# Shaping a nanobody against Pseudomonas ComEC/Rec2

The target was the DNA internalization-related competence protein ComEC/Rec2 from Pseudomonas, possibly just one domain of it. The site was a largely hydrophobic stretch of β-strands and their adjoining loops.

Target sequence: MGGELTRLAPQLDARLCENNERWEWDGVVFSTWRWEQAPDGNAGSCMLSVDAGGERLLLTGDIDVHAERAAMDSGFDLRARWLQAPHHGSRSSSSKVFLQAVAPVGVLISRGQNNAFGHPHPLVMSRYRWLGITHHDSAELGAISLQLGAFGQPRAERAQRRFWRD

Starting nanobody (VHH): QLQLVESGGGLVQPGGSLRLSCEASGFTSSLYFMYWYRQAPGKQRELVAFIINGGITLYADSVKGRFTISRDNAKNTVYLQMNSLRPEDTAIYYCAKAEFTRGGPKQYWGKGTPVTVSS

Here is the predicted structure of the unmutated complex.
């Protein structure tokens, strides 16, 4: 997410994701935050909070622990029921204090089955386990769907299909 | 040239099904934020279904359990499967895409595809 957003209009990306920008569309509330002093594009990924009827999803792109710290210091409301794992669960992300500040019930991890970066990192996985956070990994479950605003559970699309047809 | 082209609308009996398609072309961004809206005669446009990141969805209360939004990245296409259709679902259905630009998301939408549910 973050890398895709920052590539849409590079000369406008700092303006795409202004701090504490908030808008509402048909009852869904969006809030954005970006570390303006970020040293690189990953740390400067746009974070997007989507709130549908009180059920929050936080999309973090490829932020690292330094951007996590900056977000926690900024006053941006990080609380969310669902967290898209920053940087796909890289060891450089998902600090314990950040996970506690978000306090999610579950994390969503988007990665391919042959993950070239070894994500999610075992240290990050142990933090999820220690904090009681469930993880939902697209490499294990196939495509993951979640109906935001229903307060349900993510469902594995691949579990509903015949693998022998691939 | 940025385009969203809807298809699959038509006339259908109550209880029937339709599958709407929306093909996106010319966008440099992914189909990250895609939506279906509808507008019935004399009413404001309302959100029907919304898909983020290929699998995170939101539905209007009036269509939950009957409509399913999905995405096919290989075809650059978003679908709306509409089952158990009711006369109240009669509307022009619009596909939309959000892109983050200066001052918040910029929305693009197609010209719409009409759906009529009647006996």
């Amino acid at each position: 997410m973050g890398g895709e957003l920052t590539r849409l209009a590079p000369q406008l990306d700092a303006r795409l994701c202004e701090n504490n920008e908030r808008w509402e569309w048909d009852g869904v509330v969006f809030s954005t935050w970006r570390w303006e002093q970020a040293p690189d594009g990953n740390a400067g990924s746009c974070m997007l909070s989507v709130d549908a009827g009180g059920e929050r999803l936080l999309l973090t792109g490829d932020i690292d622990v330094h951007a996590e710290r900056a977000a926690m210091d900024s006053g941006f409301d990080l609380r969310a029921r669902w967290l898209q794992a920053p940087h796909h669960g890289s060891r450089s992300s998902s600090s314990k204090v950040f996970l506690q500040a978000v306090a999610p019930v579950g994390v969503l991890i988007s990665r391919g089955q042959n993950n070239a970066f070894g994500h999610p990192h075992p240290l990050v996985m142990s933090r999820y386990r220690w904090l009681g956070i469930t993880h939902h990994d697209s490499a294990e479950l196939g495509a993951i769907s979640l109906q935001l605003g229903a307060f349900g559970q993510p469902r594995a699309e691949r579990a509903q299909r015949r693998f022998w047809r691939d | 040239q940025l385009q969203l082209v809807e298809s699959g609308g038509g006339l259908v009996q109550p209880g029937g099904s339709l599958r709407l398609s929306c093909e996106a072309s010319g966008f440099t961004s992914s189909l990250y934020f895609m939506y279906w809206y509808r507008q019935a005669p004399g009413k404001q446009r309302e959100l029907v279904a919304f898909i983020i990141n290929g699998g995170i969805t939101l539905y209007a209360d009036s269509v939950k359990g009957r409509f399913t939004i999905s995405r096919d990245n290989a075809k650059n296409t978003v679908y709306l499967q509409m089952n158990s259709l009711r006369p109240e679902d009669t509307a022009i259905y619009y596909c939309a895409k959000a892109e983050f630009t200066r001052g918040g998301p910029k929305q693009y939408w197609g010209k719409g595809t009409p759906v009529t549910v009647s006996s």

All the complexes were models, and all binding outcomes were predicted from them rather than measured. Numbering runs sequentially along each chain, with no antibody scheme.

At the start, the binder's CDR2 made backbone hydrogen bonds with target L146 and L148, while side chains from all three CDRs rested on target leucines. Each candidate was built on the best design so far, called the parent.

## 1. I52->V/G55->N

In CDR2, I52 lay against target L59, and G55 shared a backbone hydrogen bond with target L146. With both substitutions in the sequence, predicted affinity was essentially unchanged, and the parent stayed. The binder adopted a different pose, in which V52 only grazed L59 and N55 brushed target S110, I144 and S145 without the old hydrogen bond. These lighter contacts did not explain the tie.

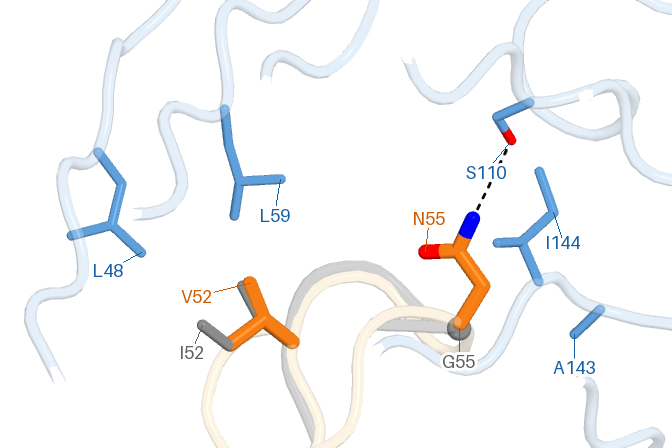
G55->N/I52->V near target L59, S110 and I144, with the old binder laid onto the new pose, old side chains gray, new ones orange and target residues blue. Dashes in these pictures mark polar contacts in a single prediction; a bond that most other predictions lack is treated as absent in the text.

## 2. F50->Y/N53->D

F50 of CDR2 rested on target F30, while N53 had no regular partner. With these substitutions engineered in, the target was predicted to find the binder a looser partner. No reliable pose emerged. Burying a hydroxyl beside F30 may have been costly, though the new charge could also have been responsible.

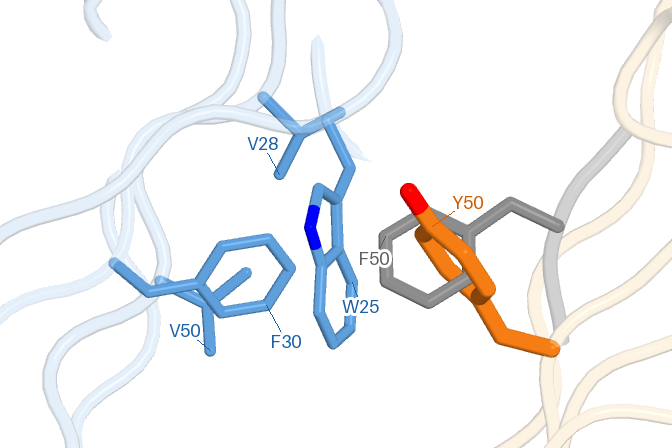
F50->Y with target W25, V28, F30 and V50.

## 3. G55->W/I56->Y

G55 bonded to the backbone of target L146, and I56 sat among target L57, L108 and L146. The variant's modelled affinity seemed about the same as that of the parent, which was retained. In a shifted pose, W55 kept the bond and reached target S138 and I144, while Y56 met target L57, L59 and L108. Binder Y37 and A98 also picked up target D26 and W25, respectively. This edge apparently had room for aromatic rings without rewarding them.

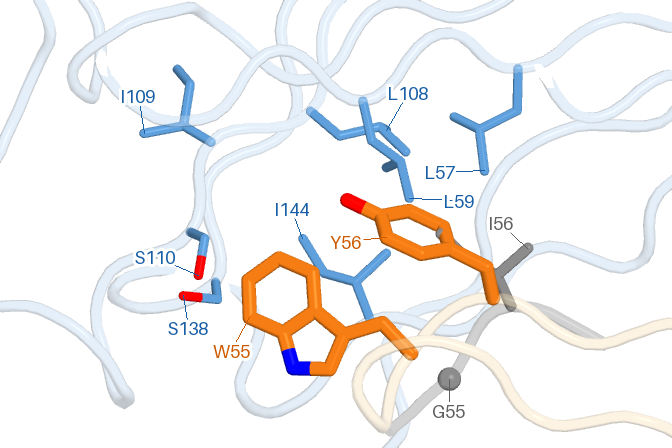
I56->Y/G55->W with target L57, L59, L108, S138 and I144.

## 4. I52->T/L58->I

Binder I52 and L58 covered target L59 and V28, respectively. The computation gave weaker binding for this pair, and the binder could not be placed with confidence. A polar threonine plausibly suited the leucine surface poorly, but the altered branching at 58 could have contributed.

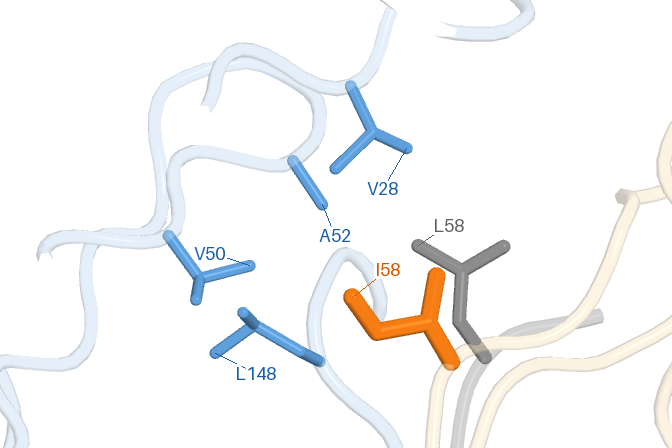
L58->I with target V28, V50, A52 and L148.

## 5. N53->Q/L58->V

N53 made no consistent contact, and L58 leaned on target V28. In the models, the variant seemed to bind about as strongly as the parent, and it was not carried forward. The pose shifted, with Q53 reaching target S110 and V58 touching target V28 and L148. A smaller, β-branched side chain thus looked acceptable at 58, casting more suspicion on the previous candidate's threonine.

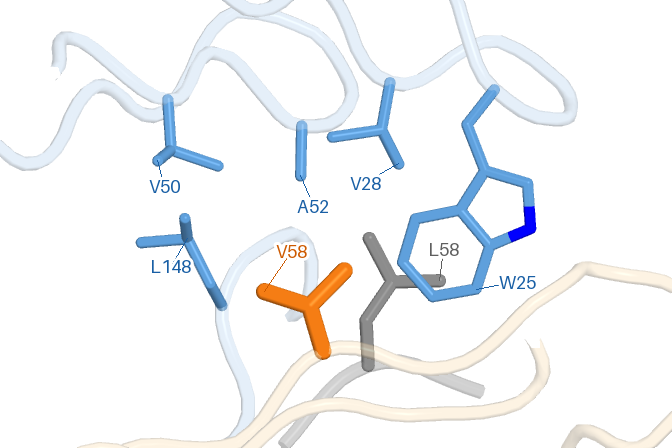
L58->V with target V28, V50, A52 and L148.

## 6. I52->A/G55->P

These substitutions replaced the isoleucine on target L59 and the glycine bonded to target L146. Predicted binding was lower, with no dependable pose. Proline lacks an amide hydrogen and restricts the backbone, so it may have disrupted strand pairing, while alanine would offer L59 little surface.

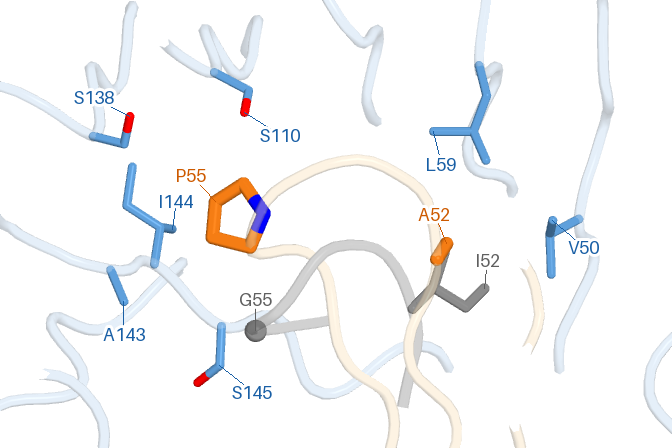
G55->P/I52->A with target V50, L59, I144 and S145.

## 7. S30->G/Q107->K

Neither S30 in CDR1 nor Q107 in CDR3 had a steady hold on the target. Once both were replaced, predicted affinity was higher, and this candidate became the parent.

K107 lay along target W25 and formed a salt bridge with target D26, while G30 remained free. As the pose shifted, binder Y37 hydrogen-bonded to D26 and A98 met W25, although I56 left target L108 and F100 left target L48. Lysine was the likelier contributor, since its aliphatic stem and charged tip suit a tryptophan next to an aspartate.

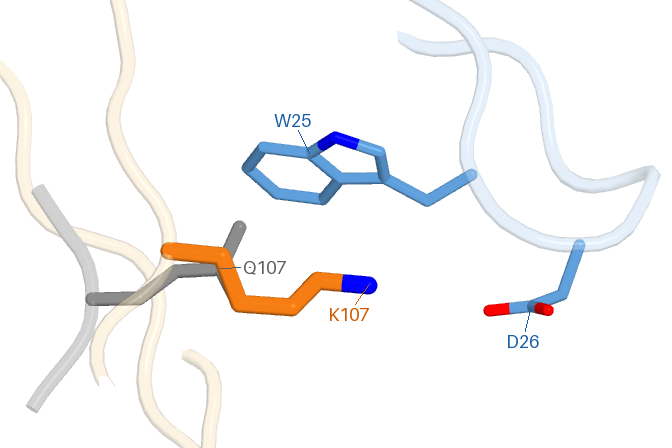
Q107->K with target W25 and D26.

## 8. S29->M/P105->V

S29 of CDR1 skimmed target Q11, and P105 of CDR3 nestled against target W23 and W25. The variant's computed affinity appeared far below the parent's, and no convincing pose was found. Proline stacks well on tryptophan and stiffens a loop, so its loss seemed the more probable cause, though it was not tested alone.

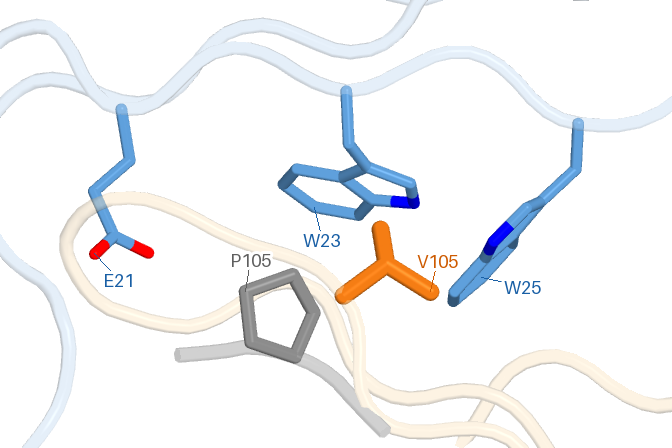
P105->V with target E21, W23 and W25, the variant laid onto the parent's pose.

## 9. Y32->A/R102->I

Y32 of CDR1 covered target A9, P10 and Q11, whereas R102 of CDR3 had no stable contact. Much weaker binding was computed for this pair, and the pose was uncertain. The cost could have come from uncovering the target loop or from putting a hydrophobic residue in place of a charged one.

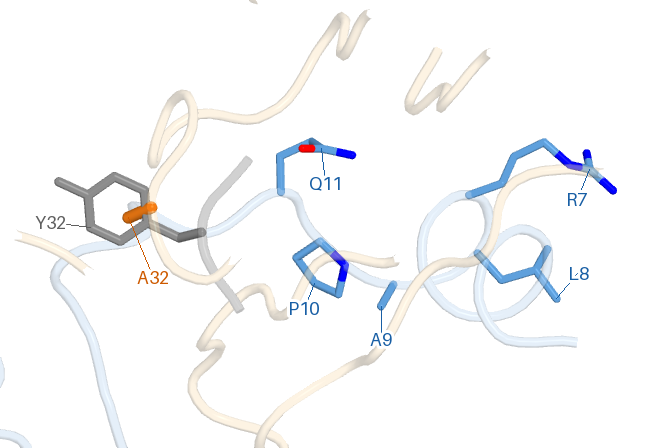
Y32->A with the target loop from R7 to Q11.

## 10. Y32->S/Y59->I

Y32 lay on that same target loop, and Y59 of CDR2 on target Q147. This variant seemed, by prediction, to bind about as strongly as the parent, which stayed. In a shifted pose, S32 let go of the loop and I59 still met Q147. The ring at 32 therefore looked dispensable, pointing toward R102->I in the previous candidate, although the arginine's contacts offered no explanation.

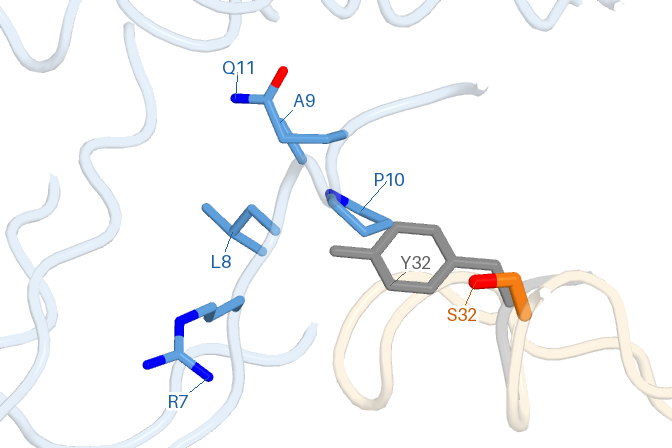
Y32->S with target A9, P10 and Q11.

## 11. Y35->L/L58->Y

Y35 of CDR1 pressed on target W25, while L58 by now only grazed target V28, A52 and L148. Predicted binding was higher for this pair, and it became the parent.

Y58 settled onto V28 and A52, and L35 touched W25 lightly. The pose adjusted, bringing binder F33, F50 and F100 onto target W25, V28 and L48, respectively. In exchange, F33 lost its packing against target L48, Y37 against target D26, and I52 against target V50. The larger ring probably filled space that leucine had left, though the smaller residue at 35 may have helped the binder reseat.

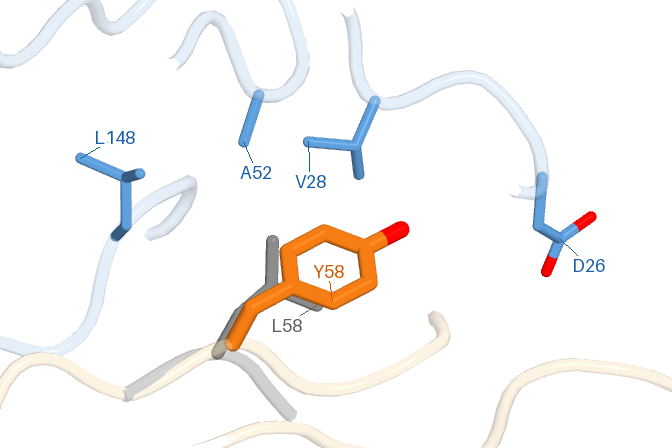
L58->Y with target D26, V28, A52 and L148.

## 12. N53->D/K107->Q

N53 still lacked a regular partner, and K107 lay on target W25, no longer showing a steady salt bridge. With these substitutions built in, the target was expected to find the binder a looser partner. The pose shifted, but Q107 kept W25 and D53 stayed free, so the contacts did not account for the loss. Both changes made the binder more negative, which may be unfavorable near an acidic site.

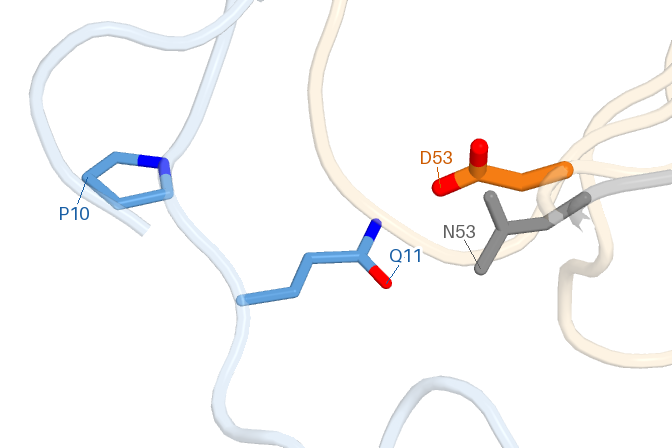
N53->D with target P10 and Q11.

## 13. F100->M/G103->Y

In CDR3, F100 sat among target L12, W23 and L48, and G103 skimmed target E18 and E21. With both substitutions in place, predicted affinity was lower. M100 retained only L48, Y103 merely brushed target D13 through C17 and C46, and binder R102 lost a salt bridge that the parent made with E18. New contacts elsewhere in the shifted pose apparently did not compensate for a less well seated CDR3.

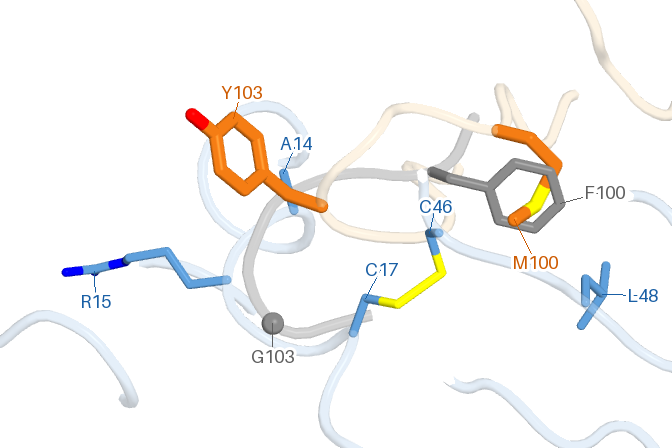
F100->M/G103->Y with target A14, R15, C17, C46 and L48, the old binder laid onto the new pose.

## 14. K106->E/K107->Q

K106 of CDR3 had no persistent contact, and K107 rested on target W25. Modelled affinity appeared lower than the parent's. The binder took a different pose, with E106 free and Q107 just reaching target A9. Removing the lysine at 107 had again accompanied a loss, consistent with a preference for positive charge, but each time an acidic substitution came with it.

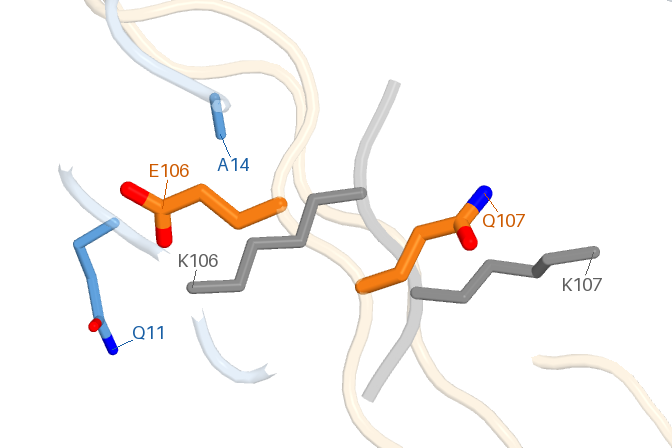
K107->Q/K106->E with target Q11 and A14, the old binder laid onto the new pose.

## 15. T57->M/Y58->L

T57 of CDR2 paired through its backbone with target L146 and L148, and Y58 covered target V28 and A52. The computation gave much weaker binding and no trustworthy pose. Leucine at 58 had served in earlier parents, so the size of the drop suggested a contribution from position 57, where β-branched threonine may support the extended backbone needed for pairing.

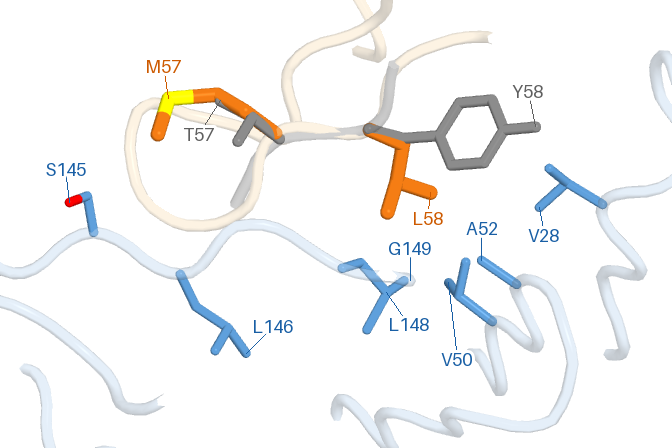
Y58->L/T57->M with target V28, A52, L146 and L148, the variant laid onto the parent's pose.

## 16. A98->T/F100->R

In CDR3, A98 touched target W25, and F100 contacted target L12, W23 and L48. The models suggested that this variant bound less strongly than the parent. In a shifted pose, T98 kept W25, while R100 lay against target L16 and C17, hydrogen-bonded to the L16 backbone and formed a salt bridge with target E21. These polar gains presumably did not repay the lost aromatic packing.

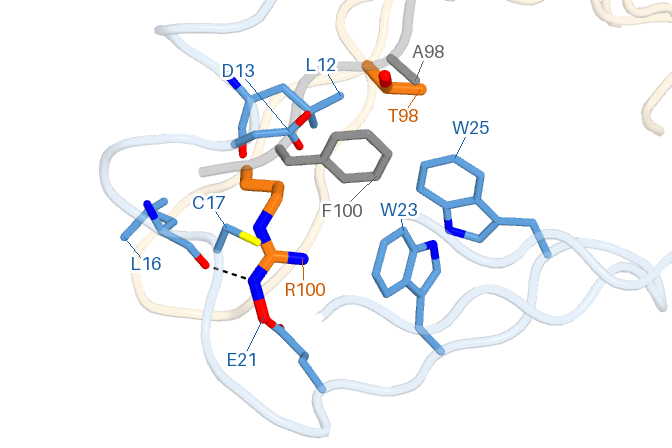
F100->R/A98->T with target L12, L16, C17, E21, W23 and W25.

## 17. G30->S/F33->L

In CDR1, G30 had no regular partner, and F33 touched target W25 and F30. For this pair predicted binding was higher, and both substitutions were kept. The restored S30 grazed target A9 and Q11, and L33 held on to F30. Binder I52 gained packing on target L59, while F100 lost target L48. Leucine may have fitted more easily than the ring, though the two substitutions were not separated.

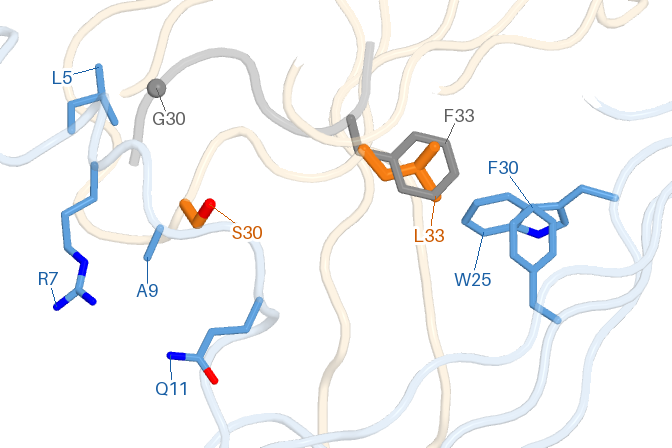
F33->L/G30->S with target A9, Q11, W25 and F30.

## The final design and what the target wants

Candidate 17 was the best overall. It carried F33->L/Y35->L/L58->Y/Q107->K relative to the start and was predicted to bind far better, with a confidently modelled interface.

Final sequence: QLQLVESGGGLVQPGGSLRLSCEASGFTSSLYLMLWYRQAPGKQRELVAFIINGGITYYADSVKGRFTISRDNAKNTVYLQMNSLRPEDTAIYYCAKAEFTRGGPKKYWGKGTPVTVSS

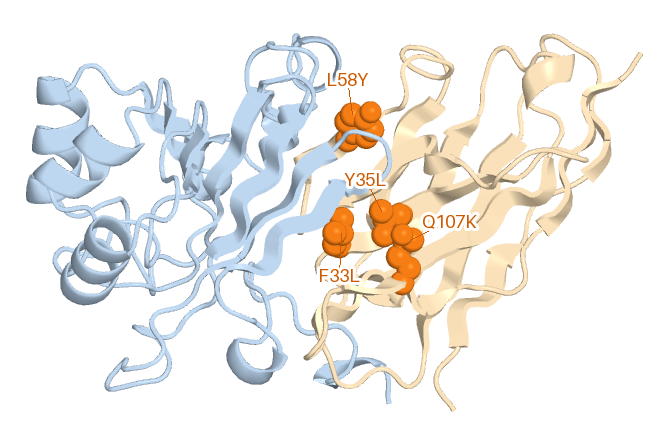
The final complex, with the target pale blue, the binder pale orange and side chains that differ from the start as orange spheres.

The predictions favored a CDR2 that paired its backbone, through G55 and T57, with target L146 and L148. Around that pairing they favored hydrophobic cover: F50 on target V28 and F30, I52 on target L59, I56 on target L57 and L146, and tyrosine at 58 on target V28 and A52.

The target's aromatic patch of W23, W25 and F30 was best served by binder leucines at 33 and 35, together with A98, P105 and the ring of F100. Its acidic rim suited a hydrogen bond from binder Y37 to target D26, and apparently a positively charged CDR3 carrying R102 and K107.

The models tolerated some changes at binder positions 32, 53, 55, 56 and 59. They disfavored candidates that added acidic residues, put proline at 55, placed alanine or threonine at 52, or replaced F50, T57, F100, R102 or P105. Because every candidate changed two residues, each of these single-position preferences remains an inference.